Side-chain replacements in a minibinder against a putative acetyltransferase

The starting design is a 76-residue minibinder that lays its third strand against a strand of the target, a putative acetyltransferase from Gammaproteobacteria. All structures and outcomes here are computed, so the effects on binding, however reasonable, remain unmeasured predictions.

Target sequence: MEQIAEFTLRAITPQDNPSIAQVIRQVSAEHGLTEDKGYGVADPTLDDMYSVYSQANAMYWVIEHNGKIVGGGGFAPLAGKPNVCELQKMYFLPQTRGHGLAKRIVALSLKQAKQLGYQHMYLETTECLGAAVKLYEKLGFEHLDSAWGETGHDACEVVMAKSL

Starting binder: SYEDMSEEEKRDVLDTMKELGKELGFVDVFQDDDFVVAESSHETLVFFLDSDLAKLSREEMRELLRKAMERDKELN

In silico complex, binder last:
């Protein structure tokens, strides 16, 4: 069979913890995002993401290609807002880009979050200009005047939300 | 290599993948932008809808999807 550019999205497992942490660190380093700036790479649970996202009302998908984890994304409850989830940890190695995988994870997240009873999906991104913001706008996220939760404020932030 | 596929060629590939997905028990198979998306119980597969996918025979497409369904059944 010829090589086909197949990507598989599935729920995170405990065995994925080292690989997804490495992806997040690699992507963060590629973009100059450092632990001292409050980005996701500074998250103390980075090496045990399964324990975070296997909890009720959370979900994380990993992207598998040729037996390797090459990206991921998902959501968890927004602290202090019981009807709101937050899109989190959207990281993609270069070989995943241009394959619509960020859009697919957002679509899966919106569907699952709605099924779980959330009323809104919220996000923060440190890319003030760029493809991620344009993607979220096309998917119906709207810009907010201010953050909805207790989140980092040390870098340029774009905050958005979508009704479910 | 990237080749321009006609909309008819894209539709034929998509229709074949949909038929095979139904045969094999996928939840859904659909096109999103330039991709074929195949959803099973635990996994979502994404294929670029291109000439490389179109080169597969129907039986090769079936085997591609069958292997994915076997993997999905092993997940709980």
């Amino acid at each position: 069979m010829e090589q086909i550019a197949e990507f598989t999205l599935r729920a995170i497992t405990p065995q994925d913890n080292p690989s997804i942490a490495q992806v997040i660190r690699q992507v963060s380093a590629e973009h100059g995002l450092t632990e001292d700036k409050g980005y996701g790479v500074a998250d103390p649970t980075l090496d045990d993401m399964y324990s975070v996202y296997s909890q009720a009302n959370a979900m994380y998908w990993v992207i598998e290609h040729n037996g390797k984890i090459v990206g991921g994304g998902g959501f968890a409850p927004l602290a202090g807002k019981p009807n709101v989830c937050e899109l989190q940890k959207m990281y993609f190695l270069p070989q995943t880009r241009g394959h619509g995988l960020a859009k697919r994870i957002v679509a899966l997240s919106l569907k699952q979050a709605k099924q779980l009873g959330y009323q809104h999906m919220y996000l923060e991104t440190t890319e003030c200009l760029g493809a991620a913001v344009k993607l979220y706008e096309k998917l119906g996220f709207e810009h907010l005047d201010s953050a909805w939760g207790e989140t980092g404020h040390d870098a340029c932030e774009v905050v958005m939300a979508k009704s479910l | 290599s990237y080749e321009d596929m006609s909309e008819e060629e894209k539709r034929d590939v998509l229709d074949t993948m949909k038929e095979l997905g139904k045969e094999l028990g996928f939840v859904d198979v659909f096109q999103d932008d330039d991709f074929v998306v195949a959803e099973s119980s635990h996994e979502t597969l994404v294929f670029f809808l291109d000439s490389d996918l179109a080169k597969l025979s129907r039986e090769e497409m079936r085997e591609l999807l069958r292997k994915a369904m076997e993997r999905d059944k092993e997940l709980n």

Binder Thr44 and Val46 form backbone hydrogen bonds with target Leu9 and Phe7. On one side of this pairing, binder Asp32 and Asp33 make salt bridges in the target's basic Lys103/Arg104 patch, and binder Phe35 rests on the loop at Gly98 to Gly100. On the other, the binder's second and third helices cover target Met1 and Ile4. Each variant is made from, and compared with, the best design so far, called the incumbent. All replacements are in the binder.

(1) D33E+E60F lengthens loop residue Asp33, which pairs with target Lys103, and puts a ring in place of Glu60, which grazes target Met1 from the third helix. The variant is far inferior by the score. It has no reliable docked position, and the two effects cannot be separated.

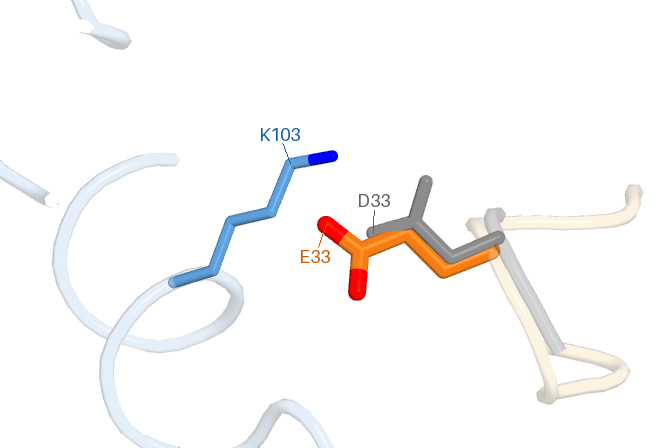
D33E near target Lys103, overlaid on the incumbent's pose, with the old side chain gray, the new one orange and target residues blue. Throughout, dashed lines are the polar contacts of just the one model drawn; the discussion ignores those that don't recur across predictions.

(2) L53M replaces a second-helix leucine that packs against target Ile4. The result is a poorer predicted binder. Methionine only brushes Ile4, suggesting that its flexible, unbranched chain fills this spot less well.

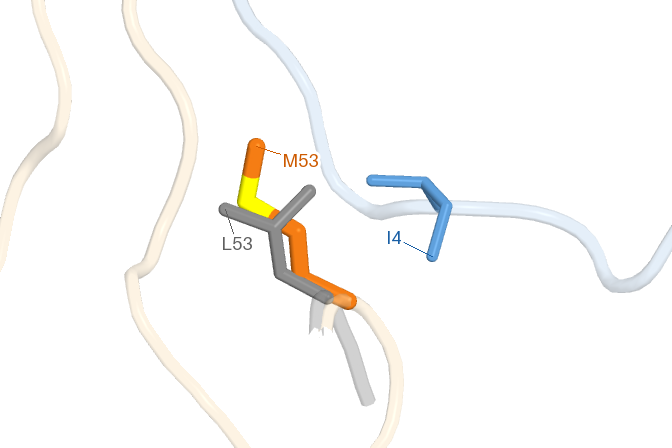
L53M beside target Ile4.

(3) F48Y adds a hydroxyl to third-strand Phe48, which has no persistent target contact. The score is essentially unchanged, and the incumbent stays. Tyrosine skims target Ala5 and His99, apparently too lightly to matter.

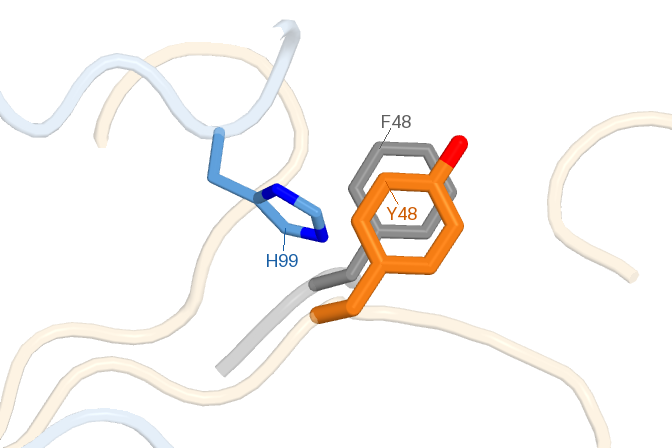
F48Y with target His99.

(4) D52F exchanges a second-helix aspartate, in marginal contact with target Ile4, for phenylalanine. This is a much poorer predicted binder, with no dependable pose. The ring may be too bulky to lie alongside the target's N-terminal segment.

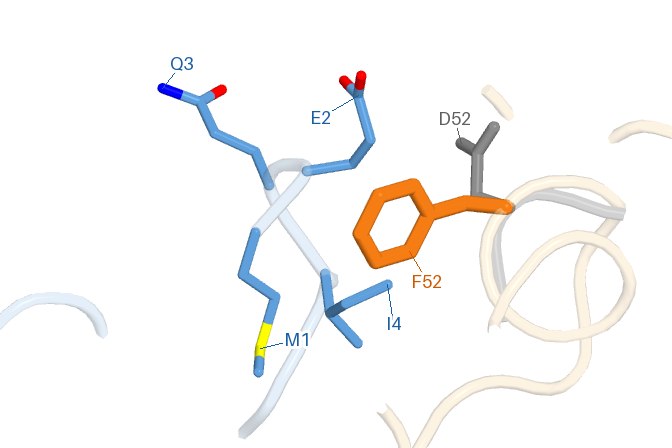
D52F overlaid on the incumbent's pose, with target Met1, Glu2, Gln3 and Ile4.

(5) L64Y alters third-helix Leu64, which lies against target Met1. By the score, the variant is far inferior. No convincing complex forms, perhaps because a large ring with a polar tip does not fit between the helix and the target.

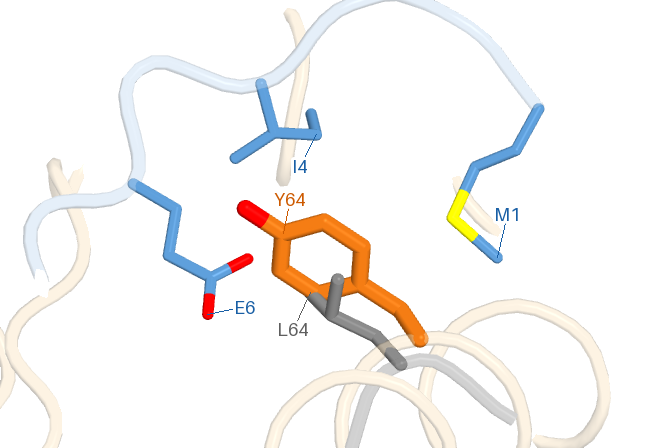
L64Y overlaid on the incumbent's pose, with target Met1, Ile4 and Glu6.

(6) L64I changes the same Met1-contacting leucine to its isomer. The variant is a better predicted binder and becomes the incumbent. Ile64 packs against target Ile4, so moving the branch point probably improves the fit while keeping the site compact and nonpolar.

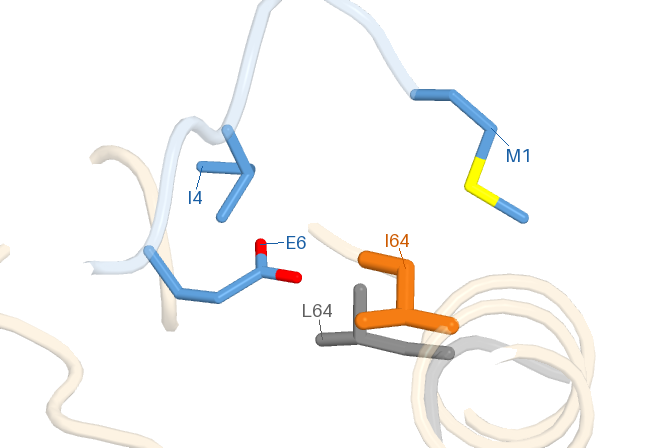
L64I with target Met1, Ile4 and Glu6.

(7) V13I+F48Y enlarges Val13 in the first helix and Phe48 in the third strand, neither of which holds a target contact. The pair proves far inferior by the score. Both new residues also stay clear of the target, leaving the loss unexplained by contacts.

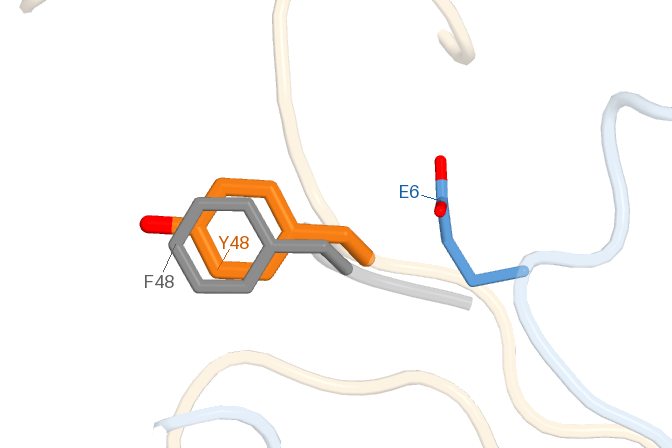
F48Y with target Glu6.

(8) L53Q+I64D puts polar groups at Leu53, now only grazing target Ile4, and at Ile64, which packs against it. A far poorer predicted binder results, without a reliable pose. An amide and a carboxylate are probably costly to bury beside this hydrophobic residue, though their separate shares are unknown.

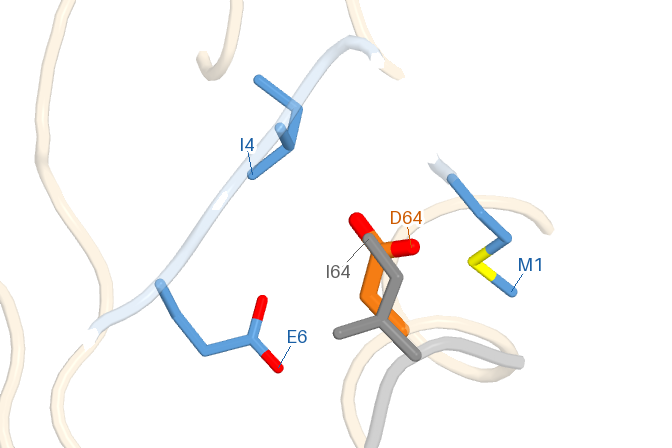
I64D overlaid on the incumbent's pose, with target Met1, Ile4 and Glu6.

(9) K67Q removes the charge of third-helix Lys67, which has no lasting contact with the target. The variant is inferior by the score. Glutamine makes none either, so the contacts offer no reason.

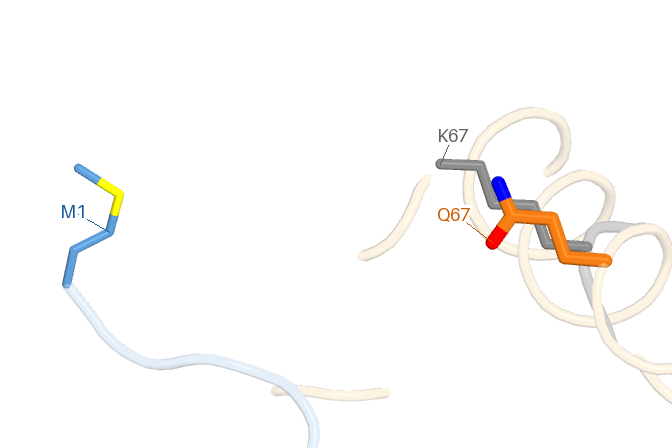
K67Q with target Met1.

(10) F48Y is tried alone on the Ile64 incumbent, where Phe48 still lacks a stable target contact. Here it gives a poorer predicted binder. Tyrosine just reaches target His99, a touch that does not account for the decline.

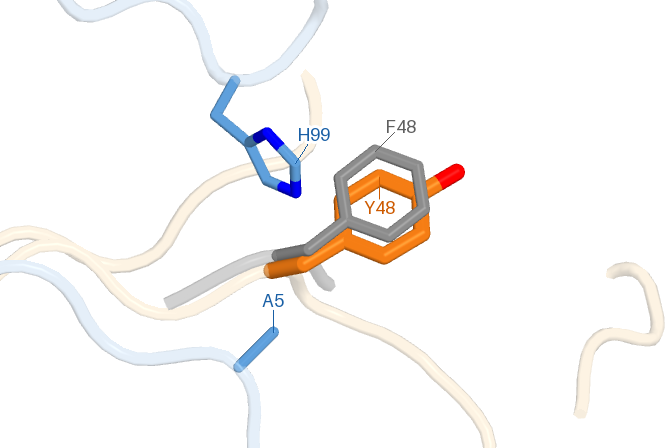
F48Y with target Ala5 and His99.

(11) F35W+R71E enlarges second-strand Phe35, which rests on target Gly100, and reverses the charge of third-helix Arg71, which bridges to target Glu64 while lying near the like-charged Arg10. The score shows the variant to be far inferior, and its placement is uncertain. Crowding at the target loop or loss of the salt bridge could be responsible.

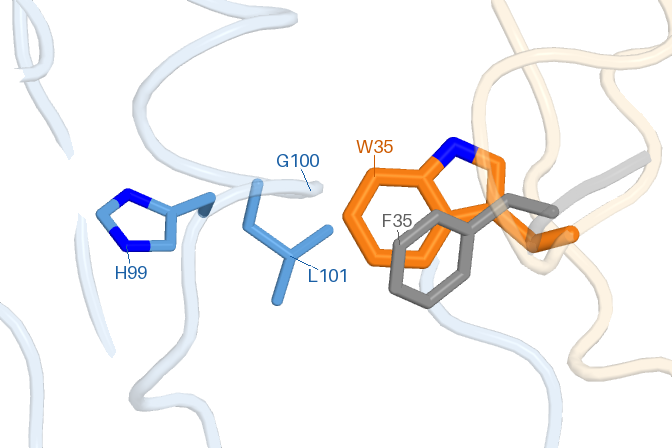
F35W overlaid on the incumbent's pose, with target His99, Gly100 and Leu101.

(12) F47L trims third-strand Phe47, which packs against target Ile4 and Glu6. The variant is a poorer predicted binder. Leucine keeps Glu6 but loses Ile4, and binder Thr44 leaves target Arg104, although binder Phe48 gains packing on Ala5. In this pose, the smaller side chain seems unable to span both original partners.

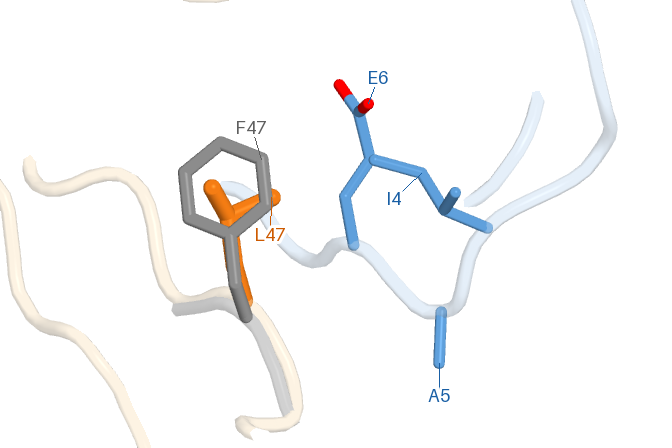
F47L with target Ile4, Ala5 and Glu6.

(13) F35L substitutes leucine for the ring resting on target Gly100. It is far inferior by the score and yields no trustworthy pose. Leucine may lose the ring's flat contact with the loop while offering no hydrogen bond in exchange.

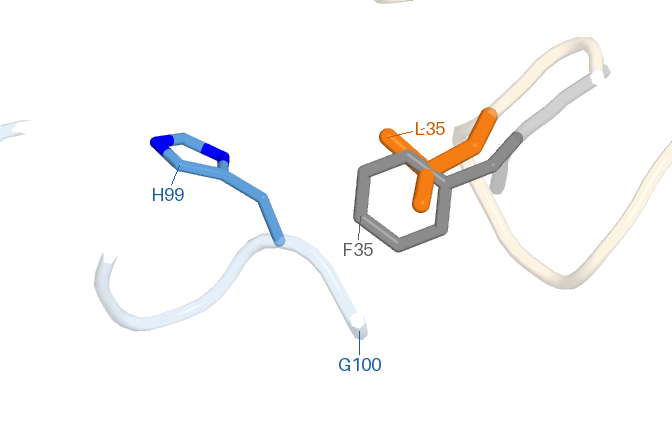
F35L with target His99 and Gly100.

(14) F35N+L49S makes two positions polar: Phe35, on target Gly100, and third-strand Leu49, which has no regular target contact. This variant is superior by the score and is the new incumbent. Asn35 hydrogen-bonds to the backbone of target His99, Ser49 grazes Ala5, and the pose shifts. Binder Leu45 now packs against target Leu9 and pairs with its backbone, while binder Thr44 meets Arg10. Binder Phe30 and Val37 leave target Arg104, and binder Glu43 leaves Thr8. The strand appears to have slipped by one residue, and the amide plausibly suits the loop's exposed backbone, but neither replacement can be credited alone.

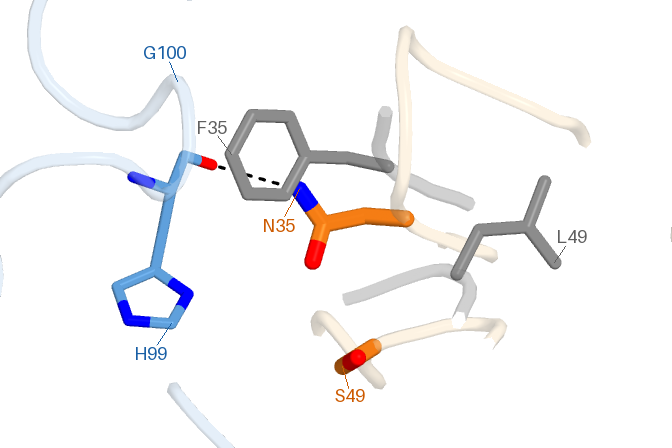
F35N+L49S with target His99 and Gly100.

(15) L56V+R71E shortens loop residue Leu56, which packs against target Ile4, and again reverses Arg71, still near target Arg10 and paired with Glu64. The outcome is a much poorer predicted binder. Val56 retains Ile4, but Glu71 holds no target contact. Binder Asp52 loses a hydrogen bond to the Ala5 backbone and binder Ile64 leaves Met1, although Phe30 regains target Arg104. Both variants containing R71E fare badly, which implicates the salt bridge without isolating it.

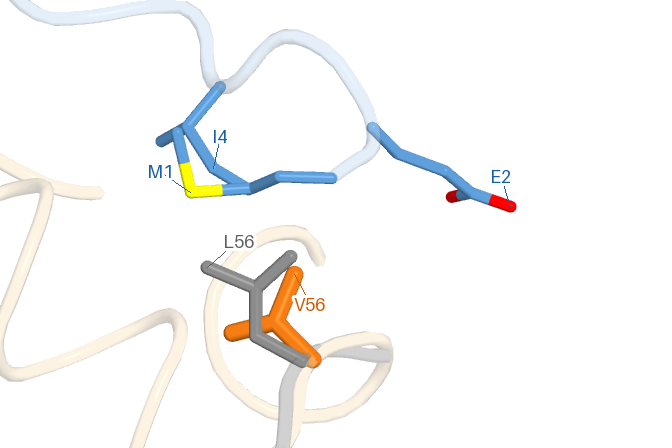
L56V with target Met1, Glu2 and Ile4.

(16) D33E+F47I lengthens Asp33, the partner of target Lys103, and replaces Phe47, which now pairs with the backbone of target Phe7 and packs against Leu9, Leu101 and Arg104. The score hardly moves, and the incumbent is kept. Glu33 preserves the salt bridge, and Ile47 keeps the backbone bond but loses the packing. Binder Asp32 also releases Lys103. New packing by binder Phe30 on target Arg104 and binder Leu45 on Leu108 may compensate.

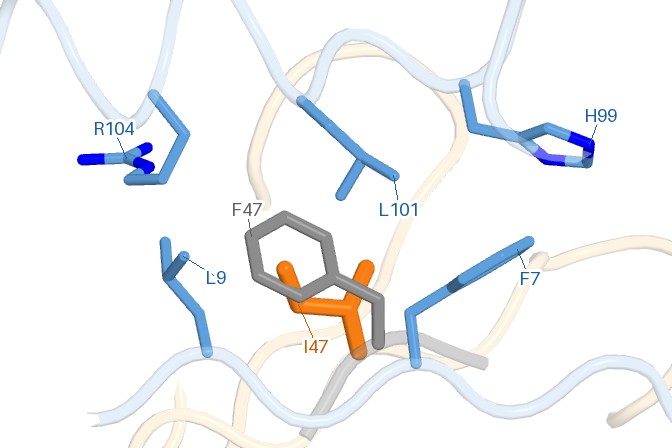
F47I with target Phe7, Leu9, His99, Leu101 and Arg104.

(17) F48Y is made in the shifted pose, where Phe48 packs against target Ile4 and Glu6. The variant is a better predicted binder and is carried forward. Tyrosine keeps both contacts and adds a hydrogen bond to Glu6, although binder Asp32 loses its bridge to Lys103. The hydroxyl probably helps because the ring now sits beside an acceptor, whereas in the earlier pose it formed no such bond.

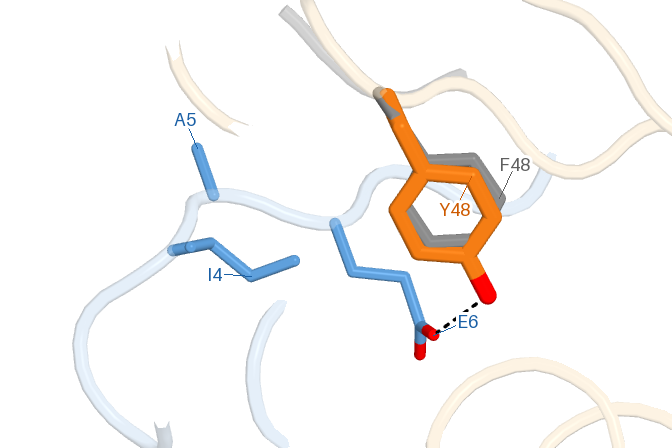
F48Y with target Ile4, Ala5 and Glu6.

The best design overall is variant 17, which carries F35N+F48Y+L49S+L64I. It is a far better predicted binder than the starting design, and its interface is modelled with confidence.

Final binder: SYEDMSEEEKRDVLDTMKELGKELGFVDVFQDDDNVVAESSHETLVFYSDSDLAKLSREEMREILRKAMERDKELN

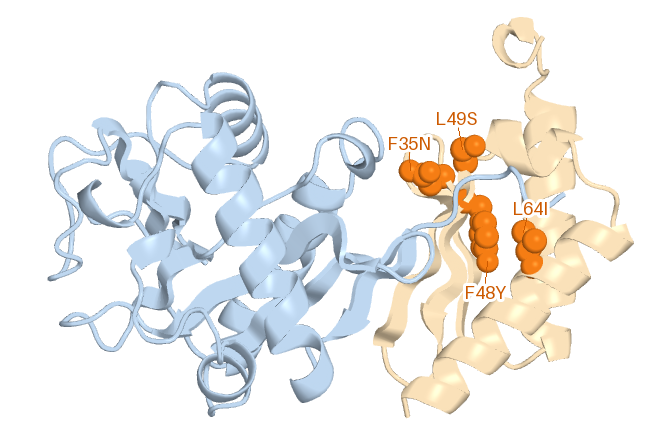
The final complex, with the target pale blue, the binder pale orange and side chains that differ from the start as orange spheres.

The predictions favor a binder that pairs a strand with the backbone of target Phe7 and Leu9, here through binder Leu45 and Phe47. These two also supply hydrophobic packing around target Leu9, Leu101 and Arg104, though isoleucine at 47 is tolerated alongside D33E. Target Met1 and Ile4 are best covered by branched aliphatic side chains, such as binder Leu56 and Ile64, with leucine preferred to methionine at 53.

Around this core, the favored design has acids at binder 32 and 33 facing target Arg104 and Lys103, and an arginine at 71 facing target Glu64. Binder Asp52 and Asn35 bond to the backbone of target Ala5 and His99, the asparagine having been tested only with Ser49. Tyrosine at binder 48 is favored only once the pose puts its ring against target Glu6. The predictions argue against aromatic rings at binder 52 or 64 and leucine at 35 and, on evidence from paired replacements, against polar residues at 53 and 64 or charge reversal at 71.